# A nanobody against a bacterial response regulator

The surface this nanobody covers is a patch of hydrophobic side chains bordered by charged ones, spread over helices and adjoining loops. It belongs to a response regulator transcription factor from Alphaproteobacteria, and the sequence may represent just one domain. All structures and binding effects here are computed estimates, presumably reasonable but never measured.

Target: MASLSAREREVLEGLLAGGSNKTIARDLDISPRTVEAHRARIMERLGTHSLPELVQIAVAAGLQIKQQSG

Starting nanobody: QVQLVESGGGSAQPGGSLRLSCAVSGSTAGIVNLGWFRQAPGKQRELVARIIIVGGRTNYADSVKGRFTISRDNGWNTVYLQSNSLKPEDSAVYYCNVISFRGGTVDLVDYWGQGTQVTVSS

Predicted complex (target, then binder):
């Protein structure tokens, strides 16, 4: 299996920046259902089922996490 | 830039044990999880066991649960698969796998070893 697709990468970036499915869907011009499908595939690939754990994984790996705008 | 070298494969009798090792080197800072996959002739490669660096949580295929144990040393330089109660259906090439973020980015990369053969006689 290759790395994440370009769309999956964009969704992951949105999640790490604190975006909701709705805001990510709007920013990427896709449906919220499509965002959720990408999210599920990302989570499966990383071996996690929770957003807090996903963030911990990213931080442990040295990724910079944008603050959530709120 | 992650290098993976498997060892510890070989022949075993039914009910026997083998301990597989995977030496992990190179640029390891981005590693998310490590695991073992296997592929028997004519079958698709399948996950056997995985361990996530954060918290050390493990996951196993149903077919090996209770018989196989994934572990690692304190520095994550070596990942192990203790394979007990071996059956002929466990015969396969076993591959070490690492999933890592590339260069501080959200890109994920798979790294694979060359594989080590496990053969359980009938």
């Amino acid at each position: 299996m290759a790395s994440l697709s370009a769309r999956e990468r964009e969704v992951l970036e949105g999640l790490l920046a604190g975006g909701s499915n709705k805001t990510i869907a709007r920013d990427l011009d896709i449906s919220p259902r499509t965002v959720e499908a990408h999210r599920a595939r990302i989570m499966e690939r990383l071996g996690t089922h929770s957003l807090p754990e996903l963030v911990q994984i990213a931080v442990a790996a040295g990724l910079q996490i944008k603050q959530q705008s709120g | 830039q992650v290098q993976l070298v498997e060892s510890g494969g070989g022949s075993a009798q039914p009910g026997g044990s083998l301990r597989l090792s995977c030496a992990v080197s190179g640029s390891t800072a981005g590693i998310v999880n490590l695991g073992w996959f296997r592929q028997a002739p004519g079958k698709q490669r399948e996950l056997v066991a995985r361990i996530i660096i954060v918290g050390g949580r493990t996951n196993y295929a149903d077919s090996v649960k209770g018989r196989f144990t994934i572990s690692r040393d304190n520095g994550w330089n070596t990942v192990y698969l203790q394979s007990n109660s071996l059956k002929p259906e466990d015969s396969a090439v076993y591959y070490c796998n690492v999933i890592s973020f590339r260069g501080g980015t959200v890109d994920l990369v798979d790294y694979w070893g060359q594989g080590t053969q496990v053969t359980v006689s009938s």

Numbering is sequential along each chain, not by an antibody scheme. Substitutions are always in the binder, whose binding loops are CDR1, CDR2 and CDR3. Each variant is built on and compared with the baseline, the best design so far, which is initially the starting nanobody.

## G to S at position 30, R to Y at 57, F to Y at 101

What happens with a substitution in each CDR?

Result: Binding is predicted to diminish sharply, and the baseline stays. Originally, G30 grazes target A61, R57 forms a salt bridge with target E53, and F101 packs against target L12, A61 and L63. The variant has no reliable pose. Tyrosine's hydroxyl may suit that hydrophobic patch poorly, but its effect is not isolated.

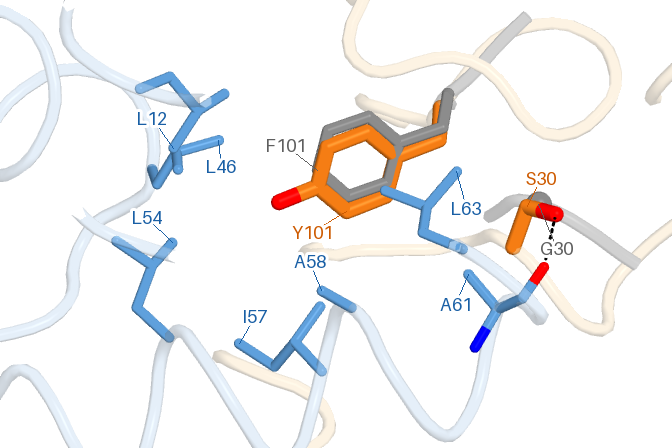
F to Y at 101 and G to S at 30 near target L12, A61 and L63, with old side chains gray, new ones orange and target residues blue. Dashes in these pictures mark polar contacts in a single prediction; the text counts only contacts that most of the models share.

## V to L at position 54, V to R at 106

How do longer replacements for two valines fare?

Result: The pair is predicted to diminish binding and is dropped. V54 rests on target Q56 and I57, and V106 on target L12 and E13. Their replacements cannot be placed with confidence. Arginine might complement E13, but it could also bring charge against L12 and near target R9.

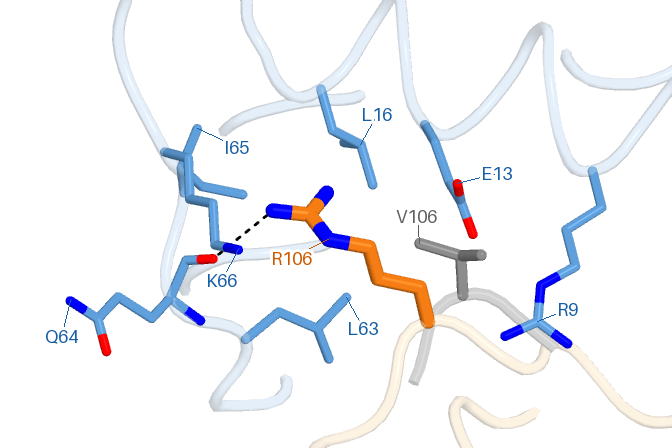
V to R at 106, with target R9, E13 and L16.

## R to L at position 57, T to I at 105

What if two polar residues become hydrophobic?

Result: Predicted binding is essentially unchanged, so the baseline stands. L57 loses arginine's salt bridge to target E53 and its hydrogen bond to the target G47 backbone. I105, like threonine, only brushes target L63. Contacts gained elsewhere, including F101 with target A58 and V106 with target L16, may compensate.

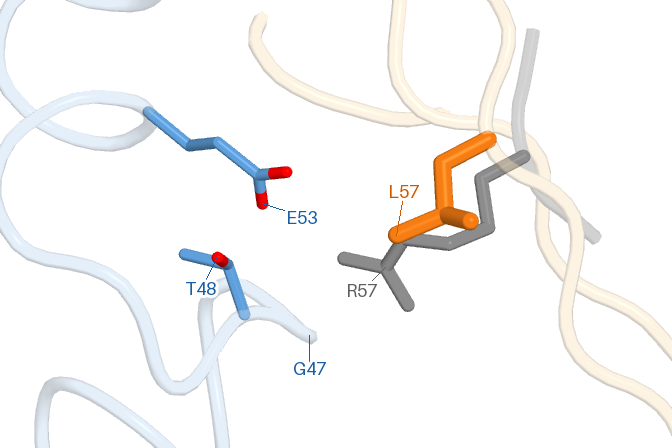
R to L at 57, with target G47, T48 and E53.

## F to R at position 101, T to A at 105, L to F at 108

How does CDR3 respond to this combination?

Result: These substitutions are predicted to diminish binding and are not kept. The variant's pose is uncertain. T105 has little contact to lose, but F101 and L108 cover hydrophobic surface, the latter at target L4 and L46. A charge at 101 or a rigid ring at 108 could disturb that packing.

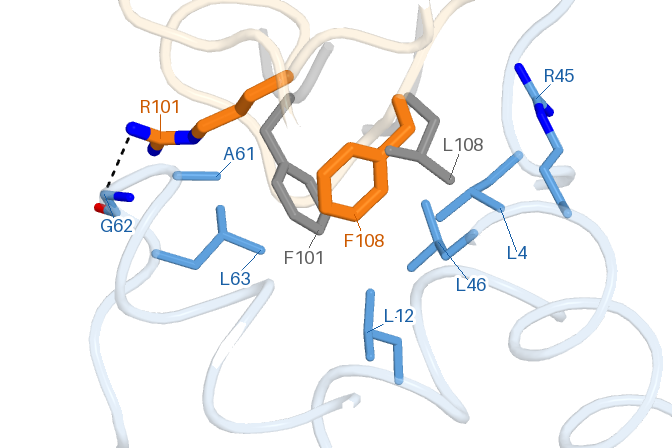
L to F at 108 and F to R at 101, with target L4, L12, L46 and L63.

## F to Y at position 101, D to Y at 107

What do two tyrosines do in CDR3?

Result: A large loss of binding is predicted, and the baseline remains. No trustworthy pose emerges. Tyrosine cannot reproduce the salt bridge between D107 and target R9, and at 101 it again adds a polar group to a hydrophobic contact. Either could contribute.

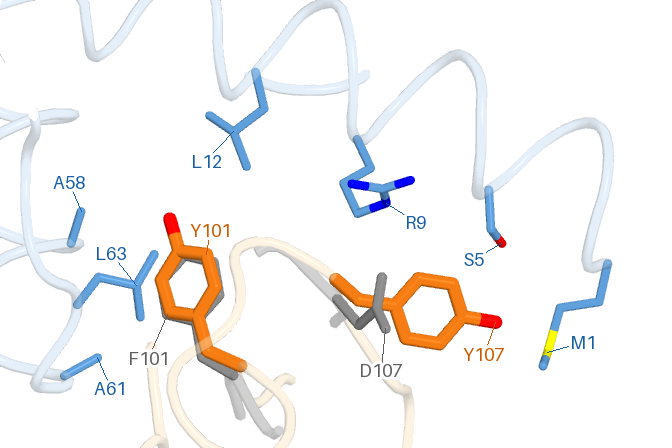
F to Y at 101 and D to Y at 107, with target R9, L12 and L63.

## I to F at position 52, I to V at 99

What if one isoleucine grows and another shrinks?

Result: Expected binding stays about level, and neither substitution is adopted. F52 keeps contact with target G47 and trades I57 for L46, while V99 meets target A2 instead of R45. The binder also loses N33's hydrogen bond to the target L46 backbone and D110's salt bridge to target R45, so the interface seems to tolerate some rearrangement.

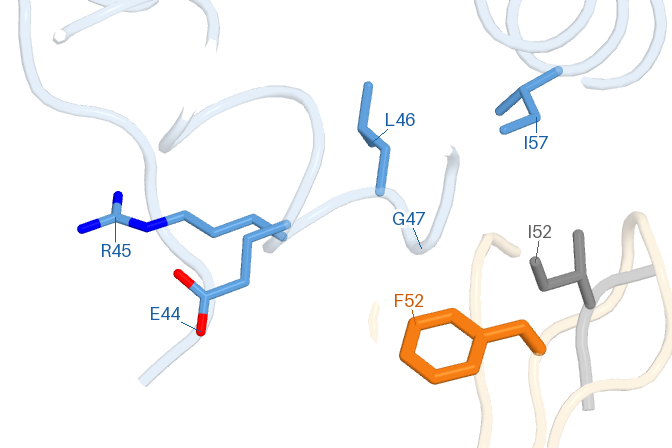
I to F at 52, with target L46, G47 and I57.

## N to F at position 33, R to G at 57, D to N at 107

How does replacing these polar residues affect binding?

Result: The variant is predicted to diminish binding and is set aside. It lacks a dependable pose. The new side chains cannot supply N33's hydrogen bond to the target backbone or the salt bridges to target E53 and R9. Losing them together may cost more than losing any one.

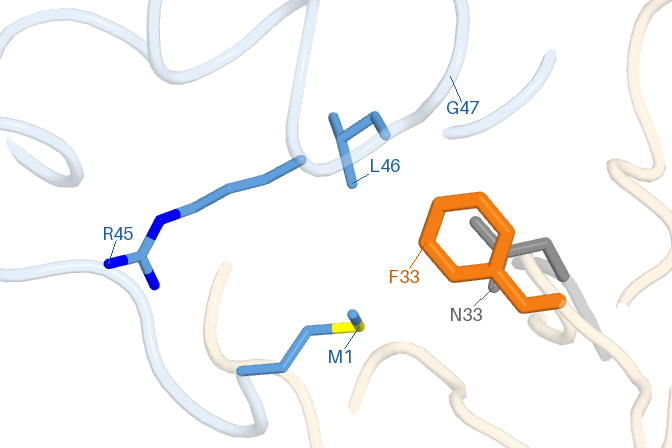
N to F at 33, with target R45, L46 and G47.

## G to I at position 30, F to L at 101

What follows from aliphatic side chains in CDR1 and CDR3?

Result: Predicted binding diminishes greatly, leaving the baseline in place. The binder's placement becomes uncertain. Leucine is hydrophobic but may not fill the space F101 occupies among target L12, A61 and L63. Isoleucine could also crowd the spot where G30 approaches target A61.

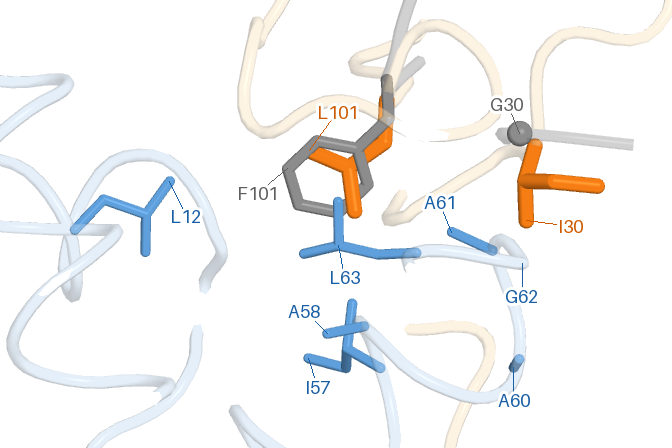
F to L at 101 and G to I at 30, with target L12, A61 and L63.

## G to A at position 30, F to Y at 101

What do an added methyl and an added hydroxyl do?

Result: Together they are predicted to diminish binding, and both are discarded. Again no pose is convincing. Both original residues lie against target A61, where space may be tight. Every variant with Y101 has lost ground, though always alongside other substitutions.

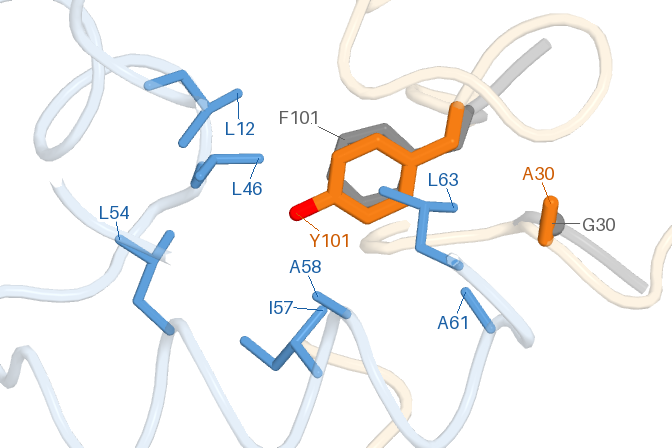
F to Y at 101 and G to A at 30, with target L12, I57 and A61.

## I to N at position 99, F to S at 101

How do smaller, polar residues fare in CDR3?

Result: The prediction is for much diminished binding, so the baseline holds. The variant finds no clear pose. I99 packs against target R45 and F101 against the hydrophobic patch, and asparagine and serine probably offer too little nonpolar surface to replace them.

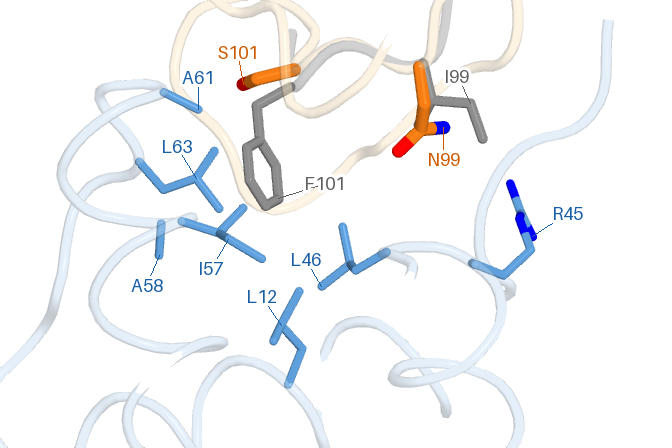
F to S at 101 and I to N at 99, with target L12, R45 and L63.

## T to G at position 105, L to K at 108, D to W at 110

What happens when the later part of CDR3 changes?

Result: This set is predicted to diminish binding severely and is rejected. Its pose is unresolved. Lysine would put a charge where L108 meets target L4 and L46, close to the positive target R45. Tryptophan removes D110's salt bridge to R45, and glycine may loosen the loop.

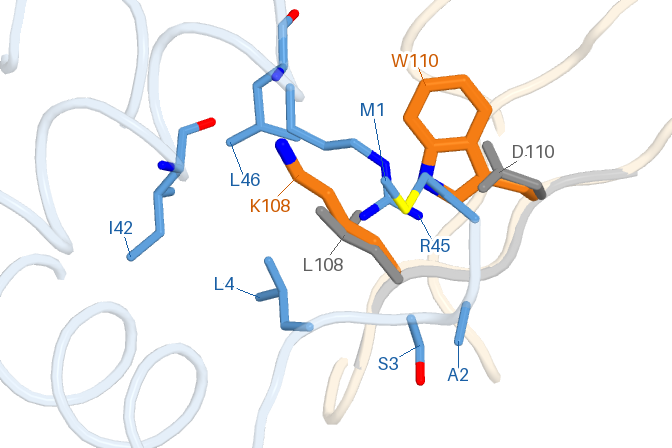
L to K at 108 and D to W at 110, laid onto the earlier design's pose, with target L4, R45 and L46.

## G to N at position 55, G to Q at 104, V to I at 109

What do two amides and a slightly larger hydrophobic residue do?

Result: They are predicted to boost binding, and the variant becomes the baseline. N55 hydrogen-bonds to target E53, where glycine made no lasting contact. Q104 skims target G62 as well as L63, while I109, like valine, has no steady partner. V54 gains packing against target A60, and D107 against target R9. The new hydrogen bond is a plausible contributor, though it is not tested alone.

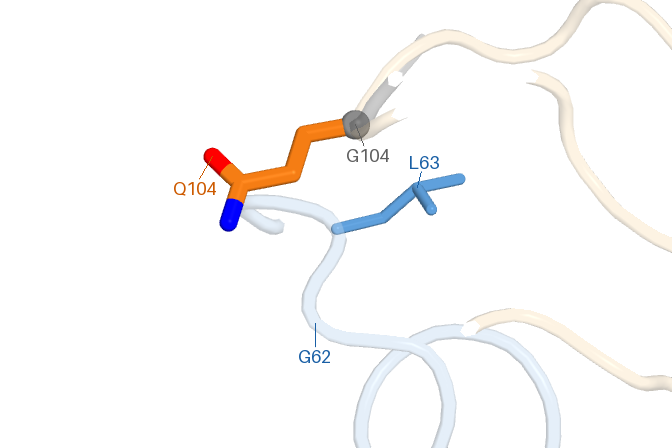
G to Q at 104, with target G62 and L63.

## G to Y at position 30, Q to R at 104, L to Y at 108

How do three larger side chains fare?

Result: Binding is predicted to diminish, and none is retained. Y30 packs against target A61, R104 lightly touches target A61 through Q64, and Y108 adds target L12 to leucine's partners L4, R45 and L46. N33 loses a hydrogen bond to the target R45 backbone, but N55 gains one to target Q56. These contacts do not readily explain the decline.

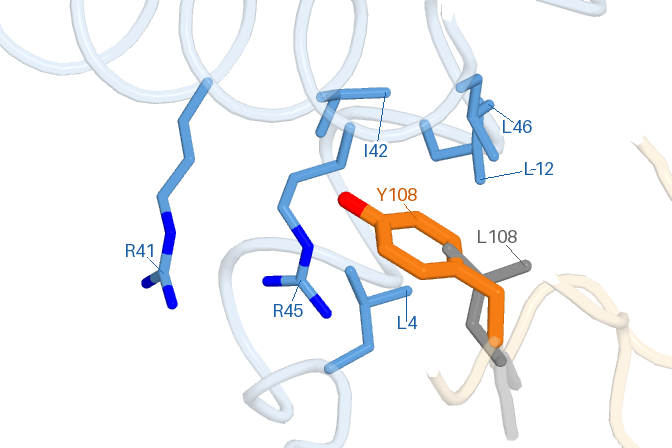
L to Y at 108, with target L4, L12, R45 and L46.

## I to G at position 99, F to I at 101, G to R at 103

What if bulk is redistributed along CDR3?

Result: A steep drop in binding is predicted, and the baseline is kept. No pose is credible. Glycine removes the side chain lying against target R45, isoleucine may fit target A61 and L63 less well than a flat ring, and arginine adds charge near target L63.

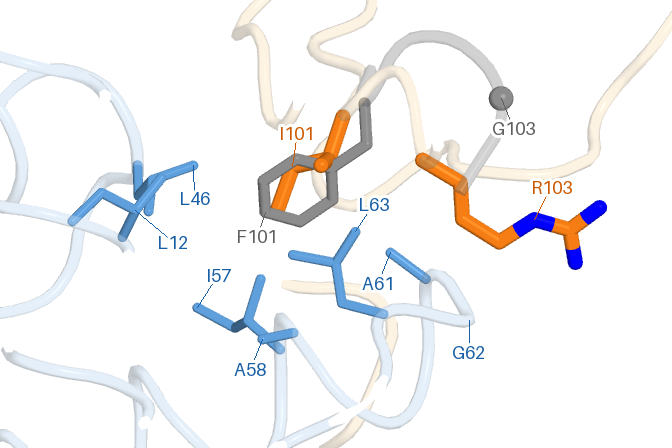
F to I at 101 and G to R at 103, with target A61, G62 and L63.

## V to Y at position 54, I to Y at 99

What do tyrosines in CDR2 and CDR3 do?

Result: This pair is predicted to boost binding and joins the baseline. Y54 keeps valine's contacts with target Q56, I57 and A60, and Y99 reaches target S3 as well as R45. F101 now packs against target L12 and L46, and Q104 against target G62, although D110's salt bridge to R45 disappears. Tyrosine plausibly suits both sites because they mix polar groups with nonpolar surface.

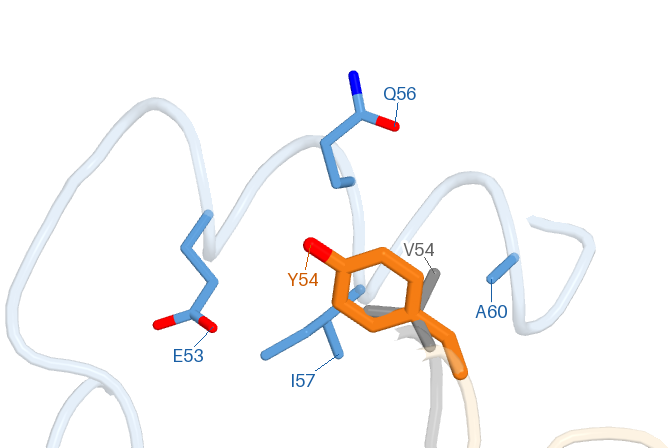
V to Y at 54, with target Q56, I57 and A60.

## R to E at position 102, D to N at 107

What happens when one charge is reversed and another removed?

Result: A boost in binding is predicted, and both substitutions carry forward. N107 still packs against target R9 but gives up the salt bridge, and neither arginine nor glutamate at 102 holds a steady contact. The contacts leave the gain unexplained, but the bridge appears dispensable here.

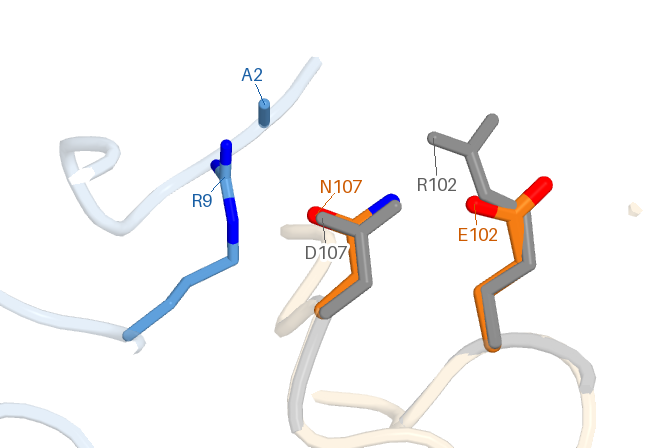
D to N at 107 and R to E at 102, with target A2 and R9.

## R to K at position 50, Q to V at 104

How do lysine in CDR2 and valine in CDR3 fare?

Result: They are predicted to diminish binding greatly, so the baseline is unchanged. R50 hydrogen-bonds to the target E44 backbone and packs against target G47, whereas K50 only grazes them. V104 retains contact with target G62. Other contacts shift, with I52 leaving target I57 and F101 leaving target L12. Arginine's reach and hydrogen-bonding geometry may matter more than its charge.

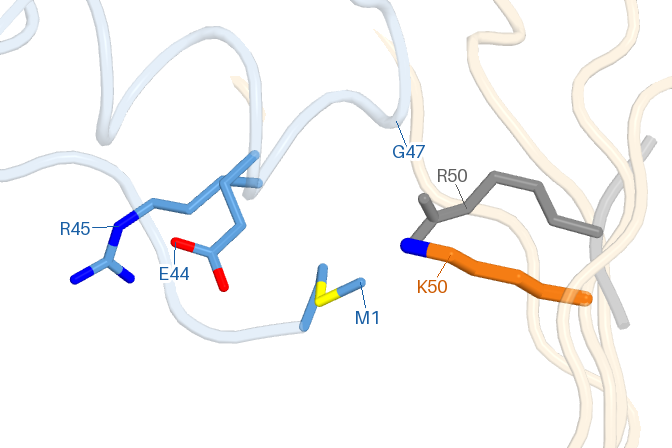
R to K at 50, with target E44, R45 and G47.

## G to L at position 30, Y to H at 99, N to I at 107

What do these changes to CDR1 and CDR3 do?

Result: Predicted binding falls a long way, and the variant is dropped. It has no well-defined pose. Histidine may cover target S3 and R45 less well than Y99, isoleucine removes the amide beside target R9, and leucine may crowd target A61. Their effects cannot be separated.

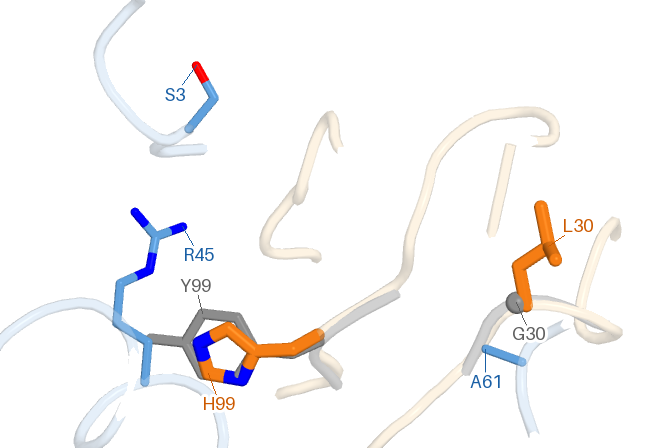
Y to H at 99 and G to L at 30, with target S3, R45 and A61.

## R to H at position 50, I to G at 52, R to G at 57

What happens with shorter residues across CDR2?

Result: The combination is predicted to diminish binding heavily and is not adopted. H50 loses the hydrogen bond to the target E44 backbone, G52 leaves target I57, and G57 gives up its bonds to target G47 and E53. Only glancing contacts remain at these positions. F101 shifts from target L12 toward L54, I57 and A58, suggesting that CDR2 helps position the whole binder.

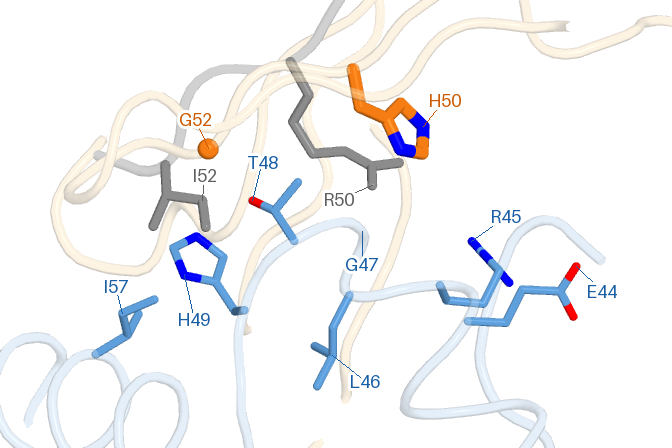
R to H at 50 and I to G at 52, with target E44, G47 and I57.

## The final design

The best design carries Y54, N55, Y99, E102, Q104, N107 and I109. Its modelled interface is confident, and it is predicted to bind far better than the starting nanobody.

Final nanobody: QVQLVESGGGSAQPGGSLRLSCAVSGSTAGIVNLGWFRQAPGKQRELVARIIIYNGRTNYADSVKGRFTISRDNGWNTVYLQSNSLKPEDSAVYYCNVYSFEGQTVNLIDYWGQGTQVTVSS

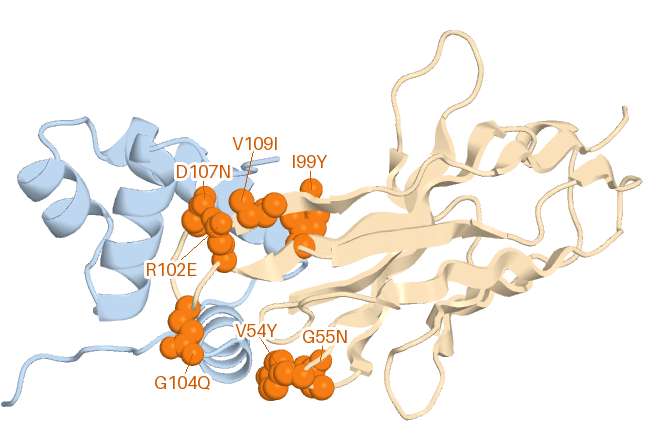
The final complex, with the target pale blue, the binder pale orange and side chains that differ from the start as orange spheres.

## What this target wants from a binder

The predictions favor hydrophobic side chains at the center: binder F101 against target L12, L46 and L63, L108 against target L4 and L46, and V32, I52 and V106 on neighboring surface. At the more polar margins, they favor tyrosine at binder positions 54 and 99.

Among polar contacts, they favor binder R50 and N33 bonding to the target backbone at E44 through L46, and N55 bonding to target E53. Binder L108 and D110 also make backbone hydrogen bonds with target S3 and M1. Salt bridges seem less essential, since those from binder positions 57, 107 and 110 can each disappear without a net predicted loss.

The predictions argue against replacing binder F101, L108, R50 or G30. Every variant that does so fares worse, although each carries several substitutions, so the case against any single one remains an inference.